The target is an anti-anti-sigma factor from Saccharothrix, a member of a protein family that helps regulate bacterial transcription. The site is a mostly helical surface with adjoining loops, where leucines and isoleucines lie among serines, threonines and arginines.

Target sequence: MTNPETGPWTRVETLAEGQAVLVRVGGDIDQGTVATLDEGLARATATSAPLVAVDLHEVGLLASVGLSSLIRVHQRLGEDGREFAVVVDAEHQLSRLLWTTALTRILTVVPSVDEALARAPRNPG

The starting design is a helical minibinder of 77 residues: PSFNEILVESIDSLIRVFAGEVGSPLEPKLLRLVEEKARDTDILERAFGRLLAAVQAGPTPEQIRRLLEDVRRELRQ

Modelled complex:
């Protein structure tokens, strides 16, 4: 786990035997740090996984540039028929931010990685 | 929906929250200006940033009134 005093971080891992990629993000995301988030999201999007999830539980501040990045990834993945899920539980301050901006109407928001993984295809037929 | 359409909806939501909180007479004008600028991503992103920062700052009613005037000015650029 990165030290919050040293700045933001991302970690990208493949889950569900390649059916999902999880991006974990921590620290504060603003104009000066959004590149860290974008690099992690770009690595996840560059896979062929049908599900990309971003876990925001370790994020403190999420400025509009960070929200814009999430919206763009949602759009990009949707063009490929791939799903994007934002992981943050209802008690986290960012959950309220997503509601106030009405982004919960567009972005899939789930409370846990397990619920995000449940959205990955298992038998696409 | 397009990226700009999503931003417009988020901006509209934040304007309604803030203007409702202080009873601002600017709400209808602000919503119209957002629609007029719906194709200008740069203006939309700047307005979104200003409104989102205010949400996280916890502004007073007077700060909200000033915010809405600043957003109006920005949308007219």
């Amino acid at each position: 786990m990165t030290n919050p005093e040293t700045g933001p971080w991302t970690r990208v891992e493949t889950l569900a035997e390649g059916q999902a990629v999880l991006v974990r993000v921590g620290g504060d995301i603003d104009q000066g740090t959004v590149a860290t988030l974008d690099e992690g999201l770009a690595r996840a999007t560059a896979t062929s996984a049908p599900l990309v999830a971003v876990d925001l539980h370790e994020v403190g501040l999420l400025a509009s540039v960070g929200l814009s990045s999430l919206i763009r990834v949602h759009q990009r993945l949707g063009e490929d028929g791939r799903e994007f899920a934002v992981v943050v539980d209802a008690e986290h301050q960012l959950s309220r931010l997503l509601w106030t901006t009405a982004l919960t109407r567009i972005l899939t928001v789930v409370p846990s990685v397990d619920e995000a993984l449940a959205r990955a295809p298992r038998n696409p037929g | 929906p397009s990226f700009n359409e999503i931003l417009v909806e988020s901006i509209d939501s934040l304007i309604r929250v803030f203007a409702g909180e202080v009873g601002s007479p600017l709400e209808p004008k602000l919503l119209r200006l957002v629609e007029e600028k719906a194709r200008d991503t740069d203006i939309l992103e700047r307005a979104f940033g200003r409104l989102l920062a205010a949400v996280q700052a916890g502004p007073t009613p007077e700060q909200i009134r000033r915010l809405l005037e600043d957003v109006r000015r920005e949308l007219r650029q």

Every structure and outcome here is computed, and none comes from a binding measurement. Each trial makes one or more swaps in the baseline, the best design so far, and they carry forward only if the variant is superior.

Trial 1 makes the swap p.Leu52Lys in the binder's third helix, where the leucine rests against target Ala63, Ser64, Leu67 and Leu97. The variant is far inferior by the score. It has no reliable predicted placement, so its contacts are unknown. The likely trouble is that lysine brings a charge into a largely nonpolar patch, with nothing to repay the loss of its surrounding water.

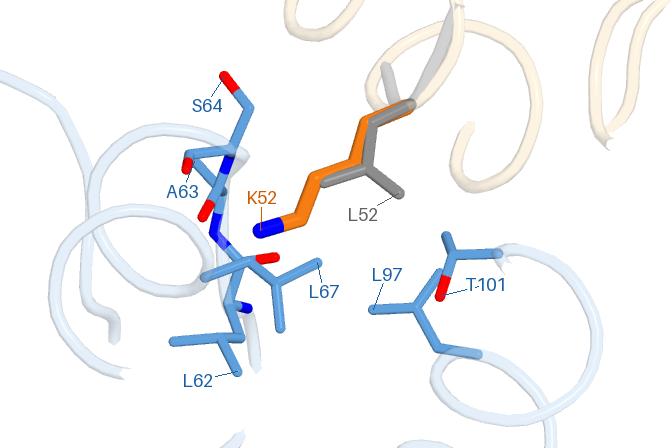
The swap p.Leu52Lys is laid onto the baseline pose, with the old side chain gray, the new one orange, and target residues including Ala63, Ser64, Leu67 and Leu97 blue. In every panel, a dashed line is a polar contact in that particular model; the text follows the consensus of the predictions, so the two can differ.

Trial 2 moves to the first helix with p.Phe3Leu, replacing a ring that lies across target Ser68, Ile71 and Arg72. By the score, the result is far inferior. Leucine reaches only Ile71, which suggests that being hydrophobic is not enough here and that the ring's breadth matters.

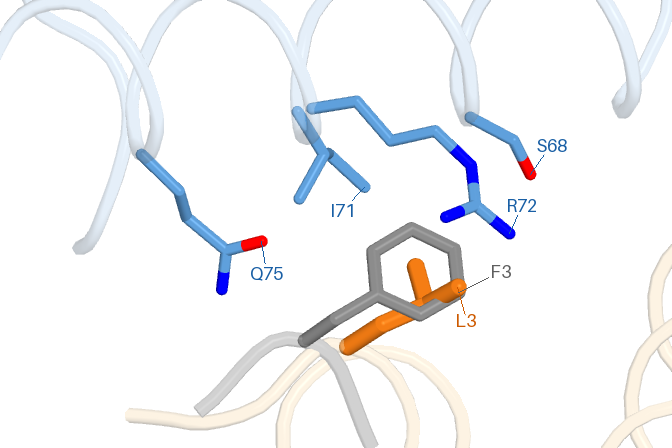
The swap p.Phe3Leu appears beside target Ser68, Ile71, Arg72 and Gln75.

In trial 3, p.Ser10Leu replaces a first-helix serine that sits against target Thr101 and hydrogen-bonds to its backbone. This design is inferior by a wide margin, and it cannot be placed with confidence. Leucine is larger and has no hydroxyl, so crowding, loss of the bond or both could be responsible.

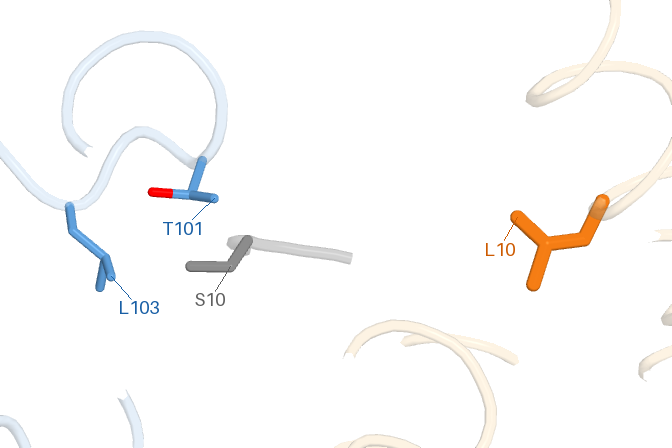
The swap p.Ser10Leu is overlaid on the baseline pose near target Thr101 and Leu103.

One helical turn along, trial 4 applies p.Leu14Phe to a leucine touching target Thr100 and Thr101. The score puts it far below the baseline. No dependable pose emerges, but a rigid ring may be too bulky where the helix passes these threonines.

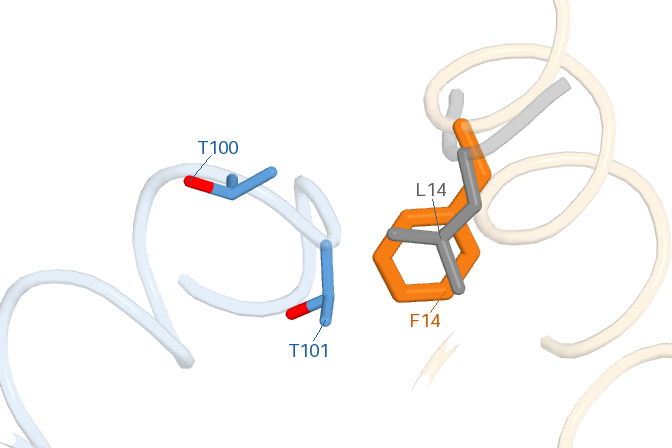
The swap p.Leu14Phe is shown with target Thr100 and Thr101.

Trial 5, p.Ser10Tyr, returns to the serine bonded to the backbone of target Thr101. The variant proves far inferior, and its position on the target is uncertain. Tyrosine does have a hydroxyl, but at the end of a large ring it probably cannot stand in for serine's.

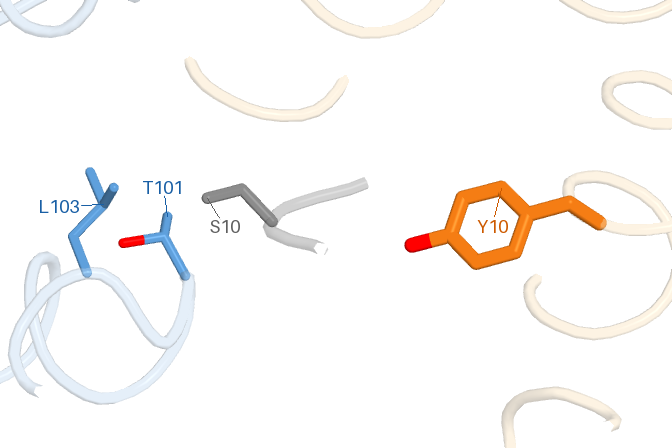
The swap p.Ser10Tyr is laid onto the baseline pose beside target Thr101 and Leu103.

Trial 6 combines p.Ser10Gln, at the same contact with target Thr101, and p.Gln56Met, at a third-helix glutamine lying against target Leu97. Together they are far inferior by the score and yield no trustworthy complex. Glutamine may be too long for the serine's place, though this trial cannot separate the swaps.

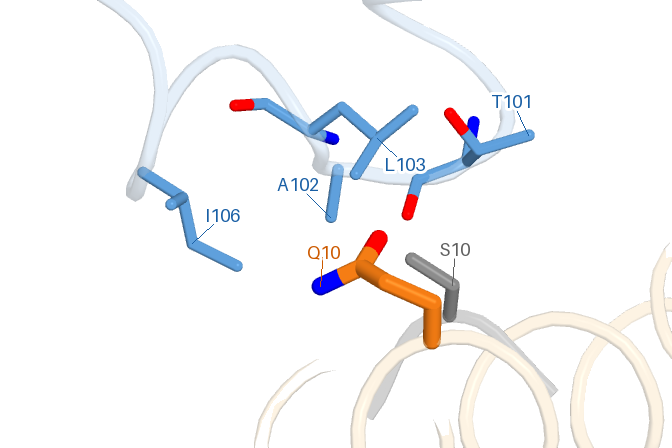
The swap p.Ser10Gln appears with target Thr101, Ala102, Leu103 and Ile106.

Trial 7 pairs p.Ser2Ile with p.Phe48Thr. The serine, in the binder's opening loop, only grazes target Gln75, while the third-helix phenylalanine covers target Ser64 and Leu67. The pair is greatly inferior, with no convincing placement. Losing the ring seems the likelier cause, since threonine offers much less nonpolar surface, but neither swap is tested alone.

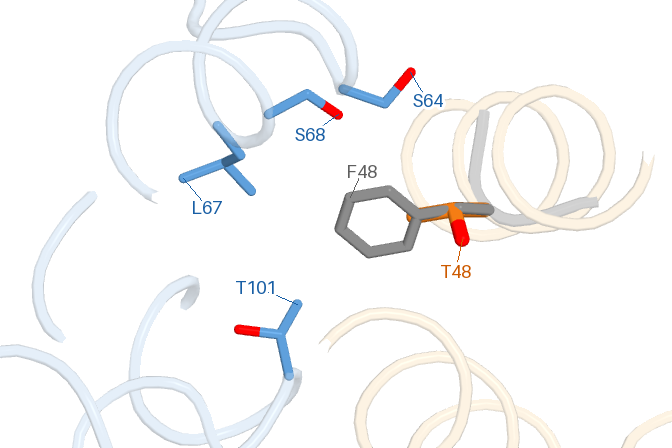
The swap p.Phe48Thr is overlaid on the baseline pose near target Ser64, Leu67, Ser68 and Thr101.

Trial 8 takes p.Gln56Met by itself, changing the glutamine beside target Leu97. It too is far inferior by the score, and the pose is unresolved. Methionine is similar in length, so the glutamine's polar amide may be what matters. Because this swap does such damage alone, trial 6 says little about glutamine at binder position 10.

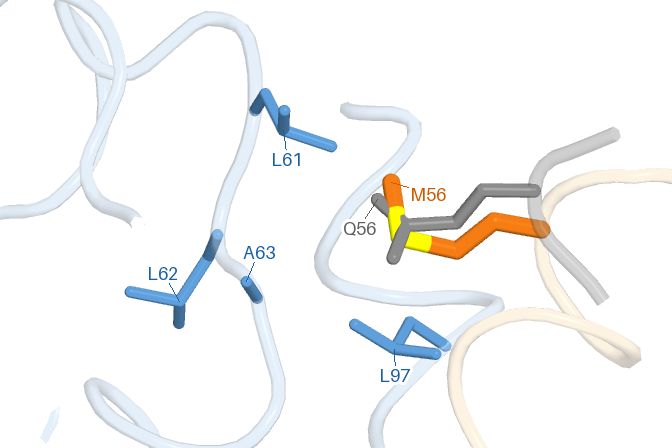
The swap p.Gln56Met is shown among target Leu61, Leu62, Ala63 and Leu97.

Trial 9 joins p.Leu14Ala and p.Glu45Asp. The leucine contacts target Thr100 and Thr101, and the third-helix glutamate forms a salt bridge with target Arg72. The variant is superior by the score, and both swaps enter the baseline. Ala14 merely brushes Thr100, while Asp45 gives up the bridge and lightly touches target Ser64 and Ser68. Elsewhere, binder Ser13 gains contact with Thr101, and binder Val17 and Val55 with Thr100. Shorter side chains may let the helices settle closer, although neither swap can be credited individually.

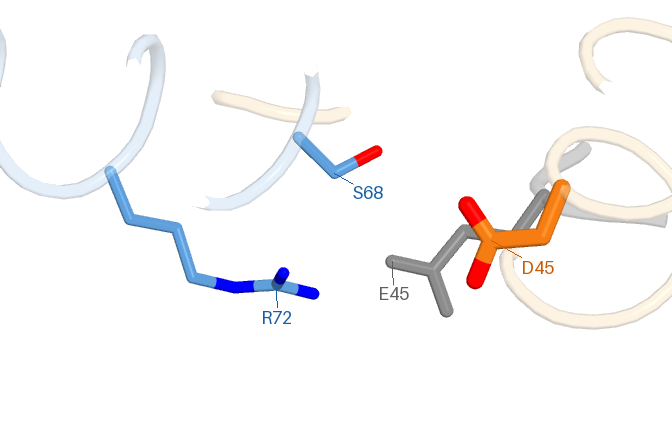
The swap p.Glu45Asp appears beside target Ser68 and Arg72.

Trial 10 repeats p.Gln56Met on this new baseline, where the glutamine touches target Leu61 and Leu97 and hydrogen-bonds to the backbone of target Leu62. Once more the result is far inferior, without a reliable pose. Methionine cannot reproduce the amide's hydrogen bond, a plausible reason for the drop.

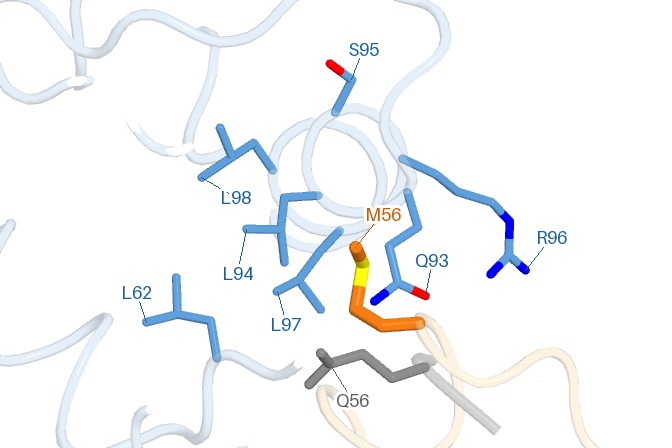
The swap p.Gln56Met is laid onto the baseline pose near target Leu62, Leu94, Arg96 and Leu97.

In trial 11, p.Glu9Ile replaces a first-helix glutamate that makes a salt bridge with target Arg105. By the score this design is superior, and it becomes the baseline. Isoleucine leans on target Ile106, while binder Phe48 loses a contact with target Thr101. Salt bridges near the surface compete with water, so covering a nonpolar side chain may be worth more here.

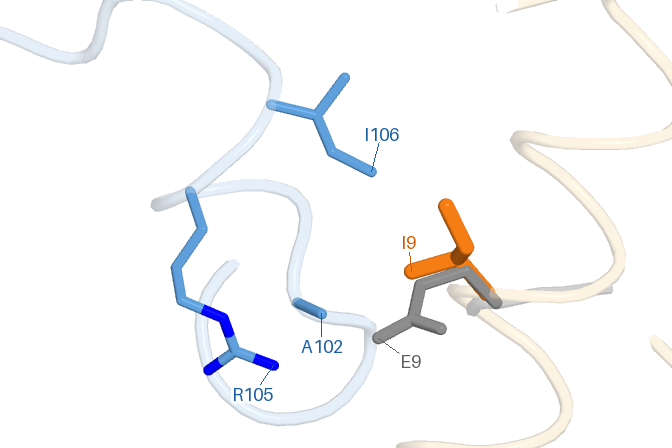
The swap p.Glu9Ile is shown with target Ala102, Arg105 and Ile106.

Trial 12 makes p.Ser10Met, at the serine that still bonds to the backbone of target Thr101. The outcome is far inferior by the score. Methionine reaches target Ile71, Thr101 and Leu103, and binder Phe48 regains Thr101, but the hydrogen bond is gone. Extra packing apparently cannot replace a small, well-placed hydroxyl, in keeping with the leucine and tyrosine results.

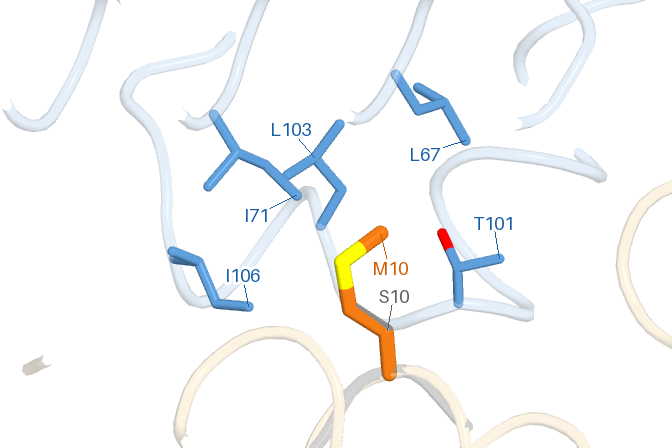
The swap p.Ser10Met appears among target Leu67, Ile71, Thr101, Leu103 and Ile106.

Trial 13 introduces p.Val55Trp in the third helix, where valine meets target Leu97 and Thr100. This variant is much inferior to the baseline, and no credible arrangement is predicted. Tryptophan's fused rings probably need more room than the position offers.

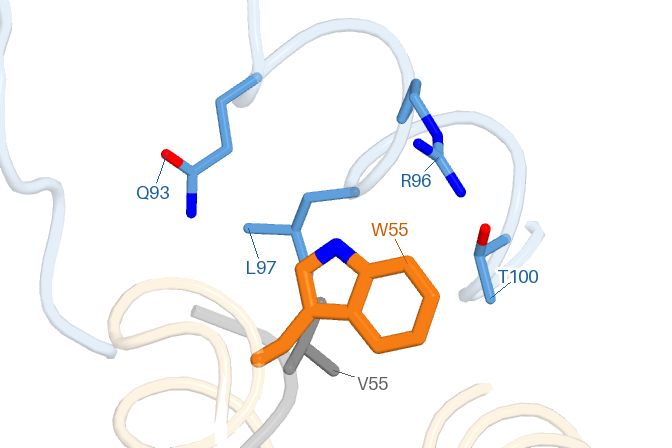
The swap p.Val55Trp is shown beside target Gln93, Arg96, Leu97 and Thr100.

Trial 14, p.Leu52Val, shortens the leucine that now contacts target Ser64, Leu67 and Leu97. The swap is superior by the score and carries forward. Valine keeps those neighbors and adds target Ala63, and binder Phe48 again touches target Thr101. Read alongside the lysine result, this suggests that the patch suits a compact, nonpolar side chain.

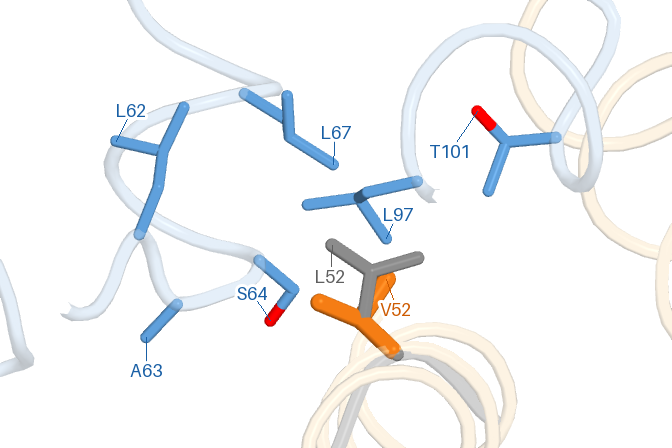
The swap p.Leu52Val appears with target Ala63, Ser64, Leu67, Leu97 and Thr101.

Trial 15 makes p.Val55Leu. The valine lies against target Leu97 and Thr100, and its backbone now hydrogen-bonds to target Arg96. The variant is about level by the score, so valine stays. Leucine keeps the packing but not that bond. Also lost are binder Ala14's backbone bond to target Thr100 and the contacts of binder Ser13 and Phe48 with target Ala102 and Thr101, respectively. The contacts do not explain why these losses cost so little.

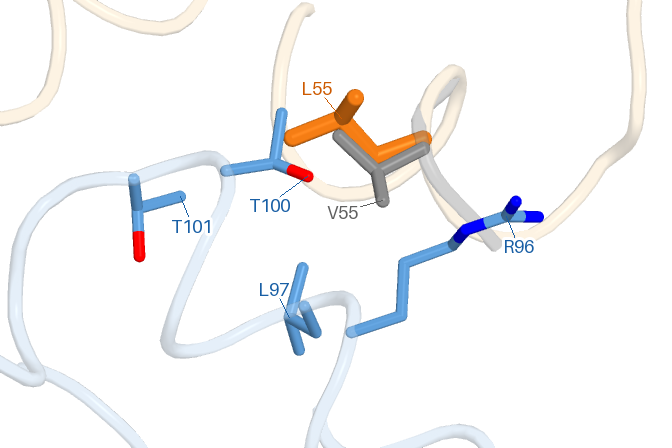
The swap p.Val55Leu is shown near target Arg96, Leu97, Thr100 and Thr101.

In trial 16, p.Gly49Ser adds a side chain where the third helix just skims target Ser64. The score is essentially unchanged, and glycine is retained. Serine makes the same glancing contact, so it probably adds little and obstructs little.

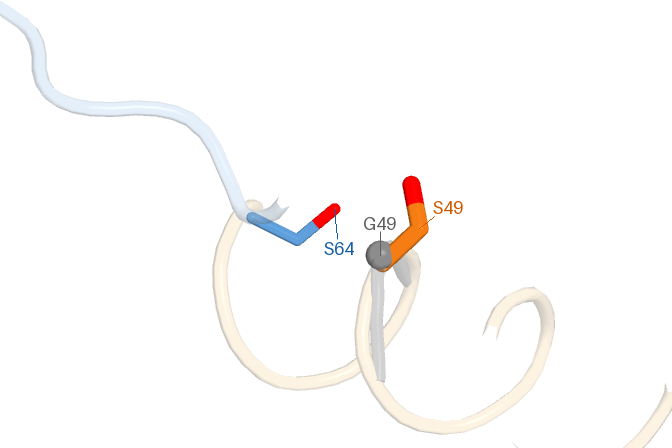
The swap p.Gly49Ser appears beside target Ser64.

Trial 17 couples p.Pro1Arg with p.Ser10Asp. The proline's backbone, in the opening loop, hydrogen-bonds to target Gln75, and the serine bonds to the backbone of target Thr101. The combination is far inferior by the score and cannot be positioned reliably. Charged aspartate may be hard to bury and normally cannot donate a side-chain hydrogen bond, but the arginine could also contribute.

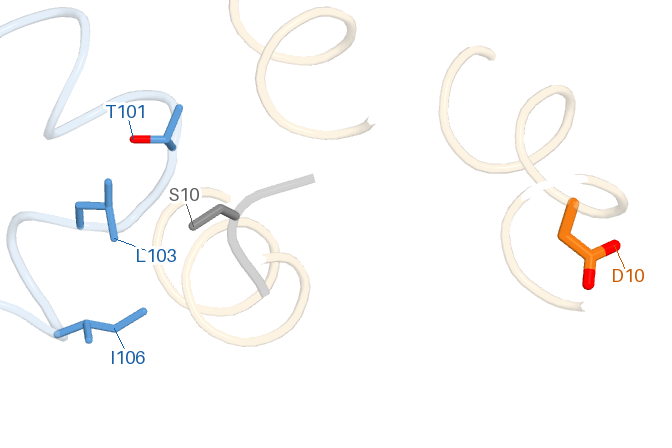
The swap p.Ser10Asp is overlaid on the baseline pose near target Thr101, Leu103 and Ile106.

The best design overall is that of trial 14, carrying p.Glu9Ile, p.Leu14Ala, p.Glu45Asp and p.Leu52Val. It is far superior to the start by the score, and its interface is predicted with confidence.

Its sequence is: PSFNEILVISIDSAIRVFAGEVGSPLEPKLLRLVEEKARDTDILDRAFGRLVAAVQAGPTPEQIRRLLEDVRRELRQ

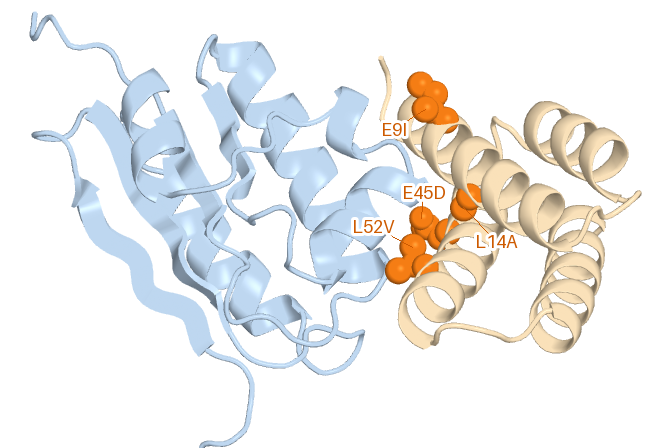
The whole final complex is shown with the target pale blue, the binder pale orange and the side chains that differ from the start as orange spheres.

Along the binder's first helix, the predictions favor a broad aromatic ring at position 3, over target Ser68, Ile71 and Arg72, and nonpolar side chains at positions 6 and 9, against target Ile106. Further along they favor small residues: serines at 10 and 13 bond to the backbone of target Thr101 and Thr100, respectively, and alanine at 14 lies backbone to backbone with Thr100, which binder Val17 also touches. That alanine is tested only together with aspartate at 45, and the roles of positions 6, 13 and 17 rest on modelled contacts alone.

On the third helix, the predictions favor nonpolar cover for target Leu67 and Leu97, supplied by phenylalanine at 48, valine at 52 and valine or leucine at 55. Glutamine at 56 adds a hydrogen bond to the backbone of target Leu62. They argue against larger residues at binder position 10, bulky rings at 14 or 55, leucine at 3, lysine at 52 and methionine at 56. The starting salt bridges appear dispensable, and what the predictions favor most is close nonpolar packing combined with hydrogen bonds to the target's backbone.